Fitting a two-helix minibinder to a bacterial PIN domain

A binder for this site on a bacterial PIN domain-containing protein has to cover a chemically mixed surface. Leucines, alanines and a proline lie among acidic side chains, histidines and exposed backbone. Burying the greasy parts is favorable, but any polar group buried with them loses its water and needs a new partner.

The target sequence is MFPTQCDSRDAIARDRVKFKRVVFDTNVVLSALLFRSGSLAPLRRMWSSHACTPLVSAAMAEELLRALSYPKFRLNQHERDALLLEYLPHCEAVTVPSALPILPECRDANDRMVLALAVAANADALVTGDRDLLALDDRFVIPIIAPARFLKRS

The starting binder, 68 residues long, is QRRELSDAVQVLLFLLRIFFSYLLSLAEEAREAGKSDEEVEEIVEKAARKYGRWIGRQAIAVAKQELQ

Predicted complex (target, then binder):
């Protein structure tokens, strides 16, 4: 098969393909939901318009509820439920097997949970502001990118 | 032995619990504010329509996933 303009265009398209199925770490989701004038607020529209599909496990959904229950946010149950309803209905739920391939060493169980989800789902990207996770990008099979870069490439 | 629920089913059940809890709390708040029964129903119906469509789509997606 000889190279064609379609083949060249396909290679370029792969470099510019939007991330469709994406893991967002809990702090990114919190920031988007809690700070409506913040830099991450545009994620809410991306989720509700299906410009990308956020991926979630049962464990990640529970972590999000716990984080929203943190006393410093001063949210009652009604307010927490409203924020969860702006996010979870748009998610694709993924089963994370108990027997996973070896993950990069990480000290935080929450980081392990995020990496496990990304692998189990075969995610297009993991979006996080966590420096420890971002440092794994060159040795992890899923791209790990900062939220600002994710929004710029969208 | 029964199989454990998949994450998809667990997330859907969690979402449904949140949805009904939200609607109930919305109705309670409206009644405490002195709204009529008709006003309470309209407030709850609006919220149910806002979120119910997306929850229905999630339920369909989960059902398809479980049939595989």
């Amino acid at each position: 098969m000889f190279p064609t303009q379609c083949d060249s265009r396909d290679a370029i398209a792969r470099d510019r393909v939007k991330f469709k199925r994406v893991v967002f770490d809990t702090n990114v989701v919190l920031s988007a939901l809690l700070f409506r004038s913040g830099s991450l607020a545009p994620l809410r529209r991306m989720w509700s318009s299906h410009a990308c599909t956020p991926l979630v496990s049962a464990a990640m959904a529970e972590e999000l509820l716990r984080a929203l229950s943190y006393p410093k946010f001063r949210l009652n149950q009604h307010e927490r439920d409203a924020l969860l309803l702006e996010y979870l209905p748009h998610c694709e739920a993924v089963t994370v097997p108990s027997a996973l391939p070896i993950l990069p060493e990480c000290r935080d169980a929450n980081d392990r949970m995020v990496l496990a989800l990304a692998v189990a789902a075969n995610a297009d990207a993991l979006v996080t502001g966590d420096r420890d996770l971002l440092a794994l990008d060159d040795r992890f099979v899923i791209p790990i990118i900062a939220p600002a870069r994710f929004l710029k490439r969208s | 032995q029964r199989r454990e629920l998949s994450d998809a089913v667990q997330v859907l059940l969690f979402l449904l619990r949140i949805f009904f809890s939200y609607l109930l709390s919305l109705a309670e708040e409206a009644r405490e504010a002195g709204k009529s029964d008709e006003e309470v129903e309209e407030i709850v119906e609006k919220a149910a329509r806002k979120y119910g469509r997306w929850i229905g789509r999630q339920a369909i997606a989960v059902a398809k996933q479980e049939l595989q």

All structures and binding effects described here come from computer prediction, not from experiments at the bench. Each variant is built on the best design so far, the incumbent, and compared with it. Edited residues always belong to the binder, and the residues they touch belong to the target.

The first variant combines A8K, S21A and Y22R on the binder's first helix. Ala8 grazes the target's Ala93 and Thr95, Ser21 hydrogen-bonds to Gln77 and Asp81, and Tyr22 lies across His78, Asp81, Ala82 and Leu85. Predicted binding is far weaker, and the binder cannot be placed reliably. Losing both a hydroxyl and a broad ring may be too much.

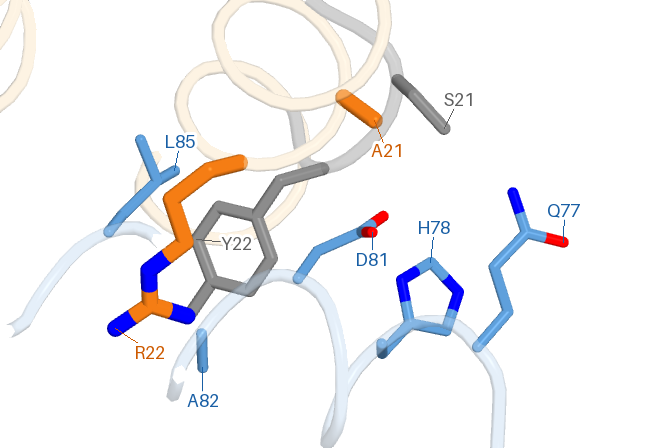
Y22R and S21A near the target's Gln77, His78, Asp81 and Leu85, with old side chains gray, new ones orange and target residues blue. Here and below, any dashes link polar atoms that lie close in one sampled model; only those that persist from model to model count as bonds in the text.

Next come V11Q and Y51V. Val11 nestles against the target's Val56, Ala58 and Ala93, while Tyr51, on the second helix, rests on Leu85 and hydrogen-bonds to Glu86. Computed binding goes down sharply, leaving no trustworthy arrangement. An amide probably suits that nonpolar patch poorly, and valine cannot replace the tyrosine's hydrogen bond.

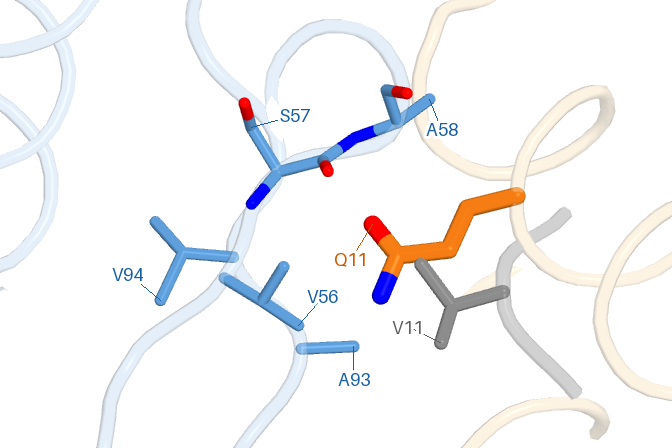
V11Q beside the target's Val56, Ala58 and Ala93.

S21A, at the serine bonded to Gln77 and Asp81, is then paired with L26V, at a leucine touching His78. The pair comes out far behind in the prediction, with an uncertain binding geometry. Suspicion falls on the lost hydroxyl, though valine also has less reach and favors helices less than leucine.

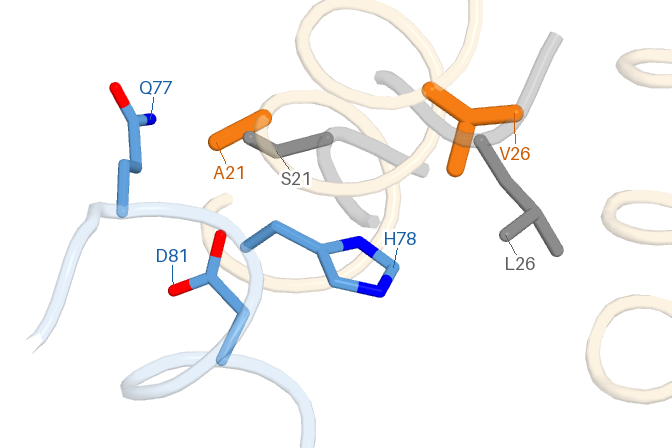
S21A and L26V by the target's Gln77, His78 and Asp81.

Another variant carries I18T, Y22L and I55F. Ile18 sits on Asp81, Leu84 and Leu85, Tyr22 spans the patch from His78 to Leu85, and Ile55 brushes Leu85 and Pro89. Predicted binding is much weaker, and no dependable complex emerges. Shrinking two central side chains plausibly uncovers Leu85, or the added ring may crowd it.

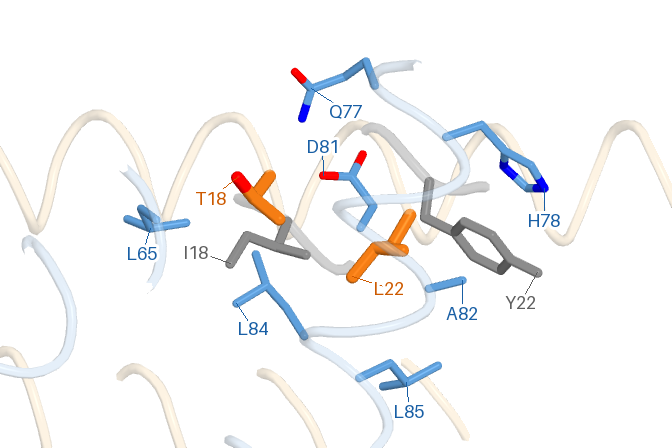
Y22L and I18T facing the target's His78, Asp81, Leu84 and Leu85.

F19Y, E29D and Y51W alter a phenylalanine that skims Leu85, a glutamate against His78 and the tyrosine bonded to Glu86. Computed binding goes down a long way. Tyr19 has no lasting contact, Asp29 hardly reaches His78, and Trp51 keeps Leu85 but loses the bond to Glu86. A bigger ring seems no substitute for a well-placed hydroxyl.

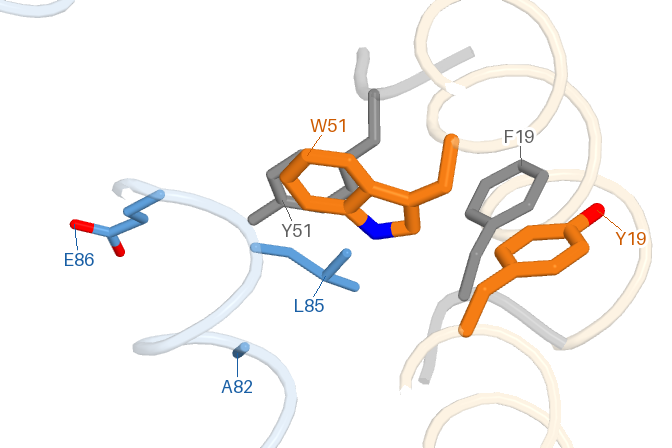
Y51W and F19Y near the target's Ala82, Leu85 and Glu86.

F14H, L15K and L26V follow. Phe14 covers the target's Ala61, Leu65 and Leu88, Leu15 meets Leu88 and Pro89, and Leu26 touches His78. The variant comes out far behind in the prediction. Lys15 keeps its neighbors and bonds to the Cys91 backbone, but His14 retains only Leu65 and Val26 leaves His78. Binder Tyr22 and Gln58 lose contacts too, suggesting that polar groups on this greasy stretch unsettle the whole fit.

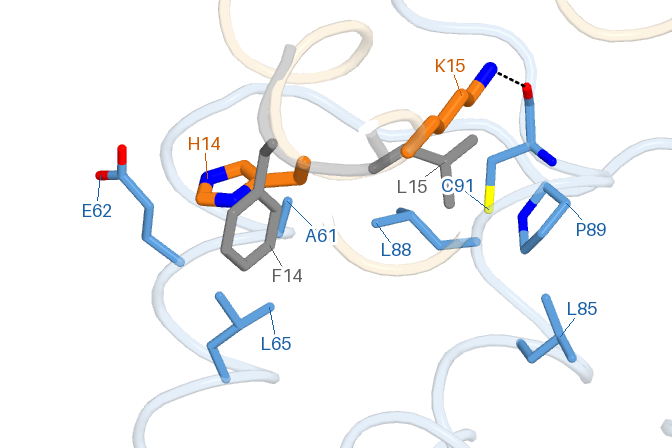
F14H and L15K by the target's Ala61, Leu65, Leu88, Pro89 and Cys91.

I18V trims the isoleucine on Asp81, Leu84 and Leu85, and Q58V replaces a glutamine that hydrogen-bonds to the Cys91 backbone. Predicted binding is weaker. Val18 keeps the same neighbors, while Val58 leans on Pro89 and cannot make the bond. That loss or a looser fit at position 18 could be responsible.

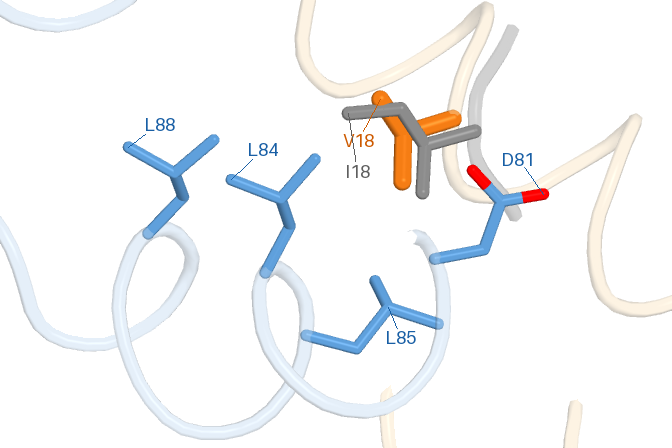
I18V against the target's Asp81, Leu84 and Leu85.

A8S, Y22F and E29K change the alanine near Ala93 and Thr95, the tyrosine over His78 through Leu85, and the glutamate on His78. Computed binding is about unchanged, so the starting design remains the incumbent. Each replacement keeps its predecessor's contacts, which suggests that position 22 works through its ring and that position 29 tolerates either charge.

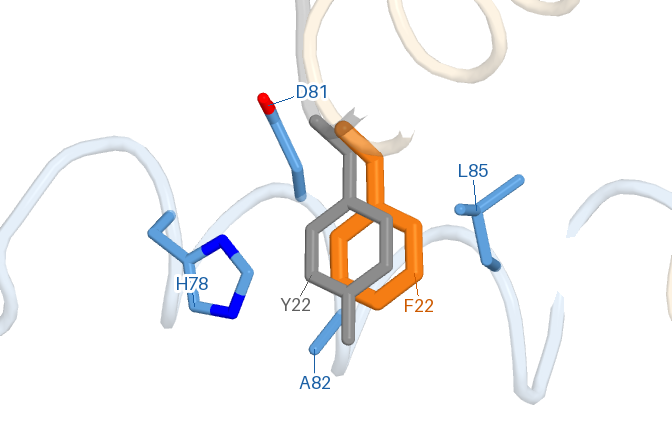
Y22F over the target's His78, Asp81, Ala82 and Leu85.

With E29G, Y51T and Q58Y, the residues replaced touch His78, Leu85 with Glu86, and the Cys91 backbone, respectively. This set comes out behind in the prediction. Gly29 loses His78, Thr51 holds only Leu85, and Tyr58 lies on Pro89 and Cys91 without the hydrogen bond. The new packing apparently does not cover those losses.

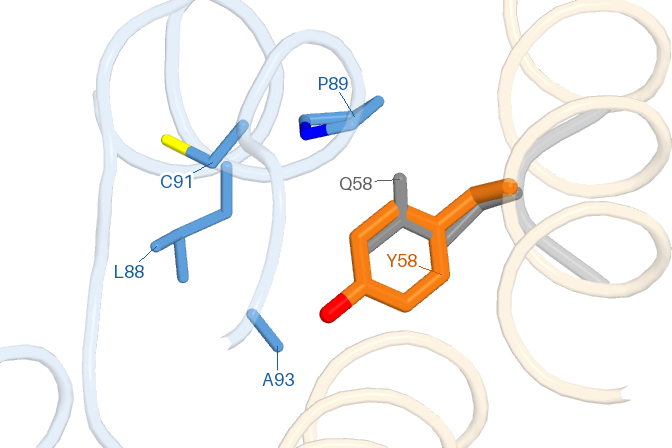
Q58Y beside the target's Pro89 and Cys91.

S25G removes a serine hydrogen-bonded to His78, and A61R lengthens a binder alanine that has no regular target contact. Computed binding goes up, and both edits enter the incumbent. Gly25 only grazes His78, but Arg61 reaches the backbone of Cys91, and binder Asp7 picks up Ser57. Arginine is a long hydrogen-bond donor suited to exposed carbonyls, making it the likelier contributor, though neither edit is tested alone.

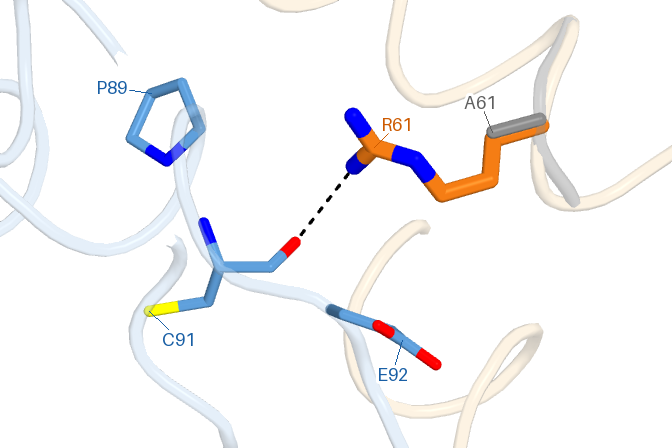
A61R near the target's Pro89, Cys91 and Glu92.

On this new incumbent, L26E changes the leucine on His78, and Y51F takes the hydroxyl from the tyrosine bonded to Glu86. Predicted binding is weaker. Glu26 gains a hydrogen bond to His78 and Phe51 stays on Leu85, but Glu86 loses both the tyrosine's bond and its salt bridge with binder Lys50. The hydroxyl may hold that acid in position for the lysine.

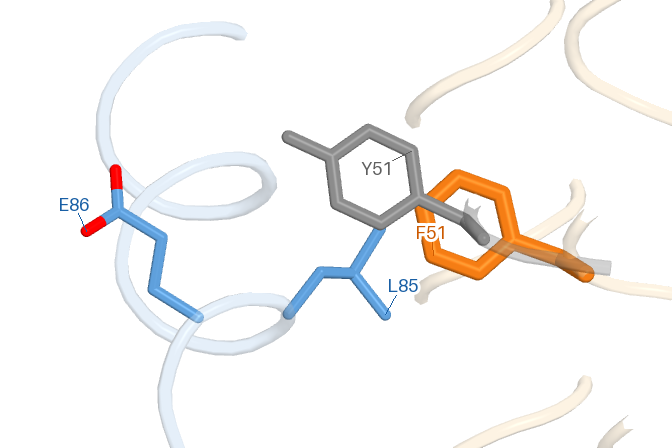
Y51F next to the target's Leu85 and Glu86.

Q10E, K50A and Q58N act on a glutamine against the target's Ala58, the lysine paired with Glu86, and the glutamine bonded to Cys91. Computed binding goes down steeply. Ala50 gives up the salt bridge, while Glu10 and Asn58 keep only glancing contacts. Binder Asp7 also loses much of its hold, although Ala8 and Val11 gain contacts nearby. Several polar links vanish together, and the cost may be shared.

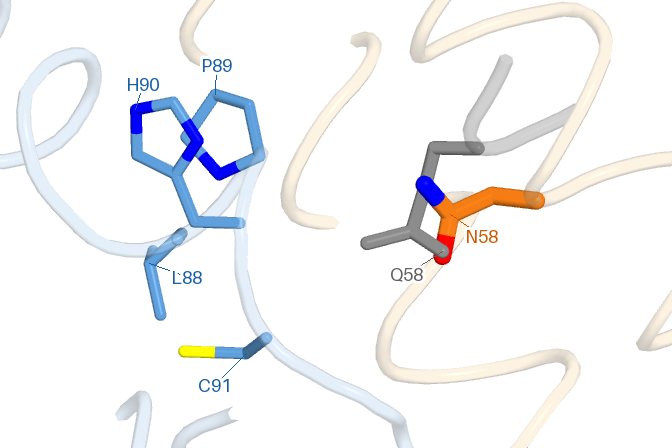
Q58N near the target's Pro89, His90 and Cys91.

L26E, at the leucine on His78, now accompanies W54R, at a tryptophan resting on Pro89 and His90. The variant comes out level in the prediction and is not kept. Glu26 bonds to His78, and Arg54 preserves the tryptophan's contacts while bonding to the Leu85 backbone. Asp7, however, loses its links to the target's Ser57, Ala58 backbone and Val94, perhaps canceling the gains.

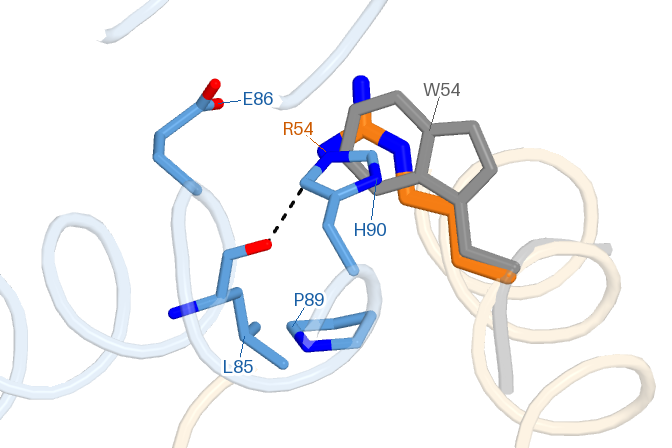
W54R among the target's Leu85, Glu86, Pro89 and His90.

Then come D7Q and Q58K. Asp7 bonds to the target's Ala58 backbone and touches Ser57, Val94 and Thr95, while binder Gln58 bonds to Cys91. Predicted binding is weaker. Both backbone bonds survive, but Gln7 misses Ser57 and binder Gln10 leaves Ala58. These small differences do not clearly explain the result.

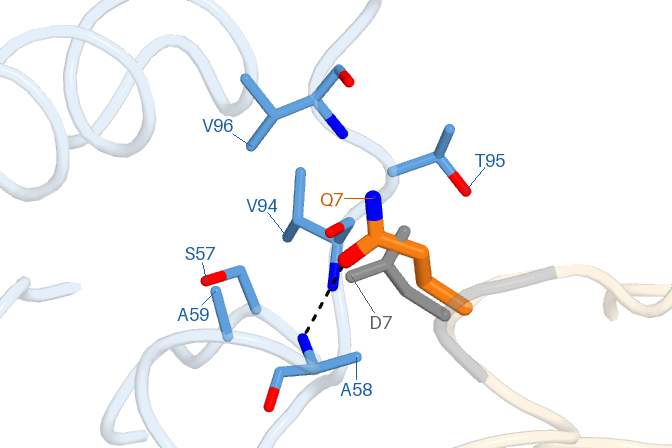
D7Q by the target's Ser57, Ala58, Val94 and Thr95.

D7H, I18Y and E29V replace that same aspartate, the isoleucine on Asp81, Leu84 and Leu85, and the glutamate on His78. Computed binding goes down heavily, and the binder's position becomes unclear. Rings may be too bulky for the places that Asp7 and Ile18 occupy.

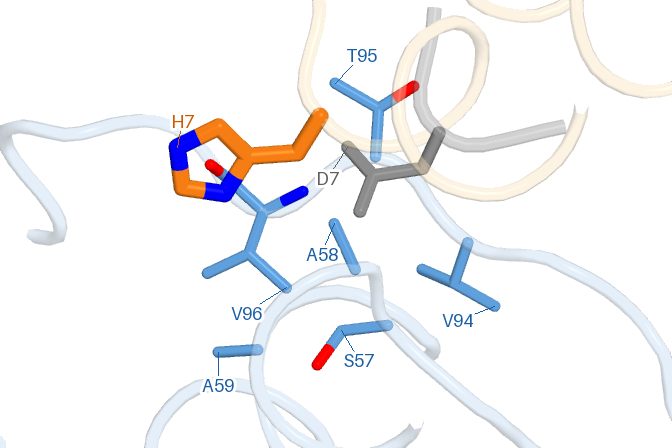
D7H beside the target's Ser57, Ala58, Val94 and Thr95.

W54R, Q58F and Q65K all lie on the second helix, where Trp54 rests on Pro89 and His90, Gln58 bonds to Cys91, and Gln65 brushes Glu92 and Ala93. The trio comes out ahead in the prediction and becomes the incumbent. Arg54 keeps the old contacts, bonds to the Leu85 backbone and forms a salt bridge with Glu86. Phe58 covers Pro89 and Cys91, Lys65 bonds to the Ala93 backbone, and Arg61 adds a bond to the Pro89 backbone. Basic side chains appear to suit this strip of acids and carbonyls, perhaps freeing position 58 for packing, but no single edit can claim the gain.

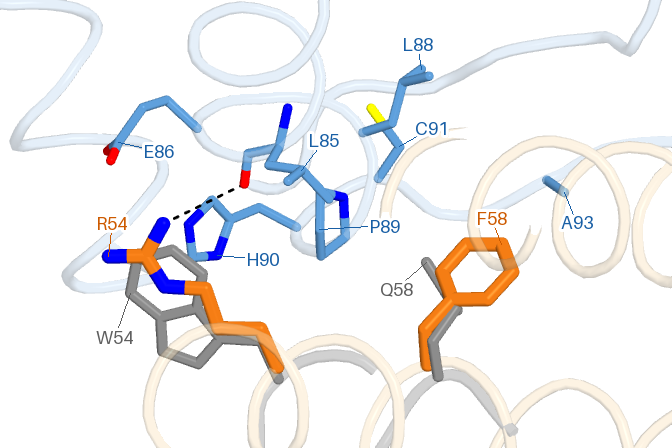
W54R and Q58F along the target's Leu85, Glu86, Pro89, His90 and Cys91.

F14L shrinks the ring lying on the target's Ala61, Leu65 and Leu88, and E29K reverses the charge next to His78. Predicted binding is stronger, and both edits are carried forward. Leu14 touches only Ala61, and Lys29 stays on His78, so the contacts do not explain the improvement. Unlike the earlier histidine, leucine does keep position 14 nonpolar.

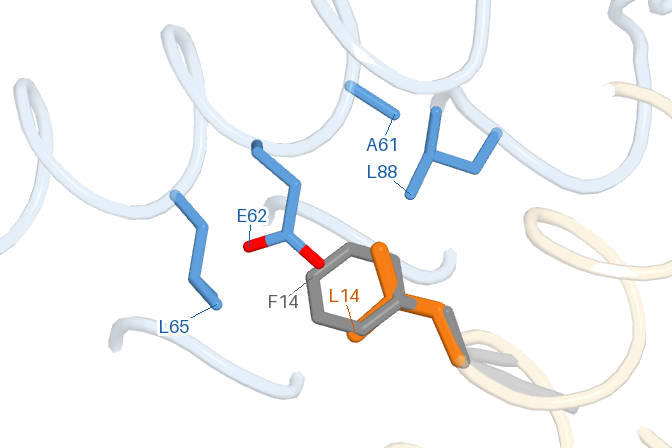
F14L facing the target's Ala61, Leu65 and Leu88.

L26E and K29R change residues that touch His78, alongside K64E at a lysine with no persistent contact. Computed binding holds about steady, and the incumbent stands. Glu26 bonds to His78 and Arg29 stays against it, while Arg54 slips off His90. This extra hydrogen bond may gain little over bonding to water.

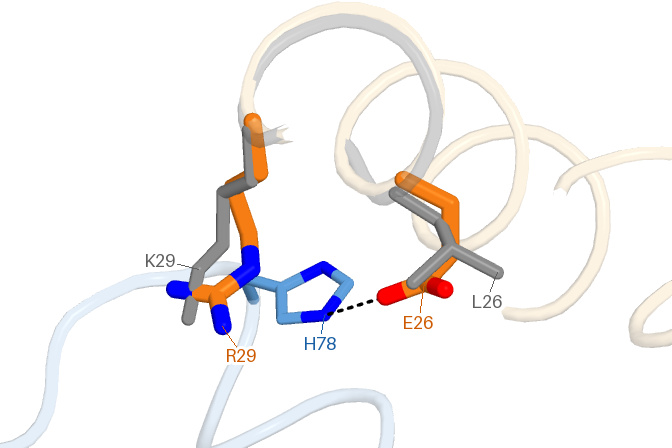
L26E and K29R around the target's His78.

The best design overall carries F14L, S25G, E29K, W54R, Q58F, A61R and Q65K. Its predicted binding is far stronger than that of the start, and its interface is modelled with confidence.

Its sequence is QRRELSDAVQVLLLLLRIFFSYLLGLAEKAREAGKSDEEVEEIVEKAARKYGRRIGRFAIRVAKKELQ

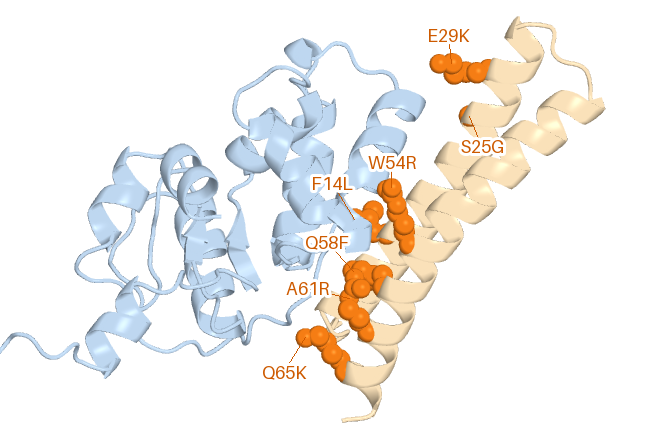
The whole final complex, with the target pale blue, the binder pale orange and side chains that differ from the start as orange spheres.

For this target, the predictions favor a nonpolar core on the binder's first helix: Val11 against the target's Val56, Ala58 and Ala93, leucines at 14 and 15, Ile18 on Leu84 and Leu85, and an aromatic ring at 22. Small polar residues flank it, with Asp7 at the target's Ala58 and Thr95, and Ser21 bonded to Asp81. On the second helix, they favor Lys50 and the Tyr51 hydroxyl at the target's Glu86, Phe58 over Pro89, and long basic side chains at 54, 61 and 65 to reach Glu86, Glu92 and the exposed backbone. Binder position 29 looks tolerant of either charge.

Because the edits come in groups, the cautions are inferences too. The predictions argue against polar groups at binder positions 11, 14 and 18, rings at 7 and 18, losing the ring at 22 or the hydroxyl at 21, and stripping the target's Glu86 of its partners.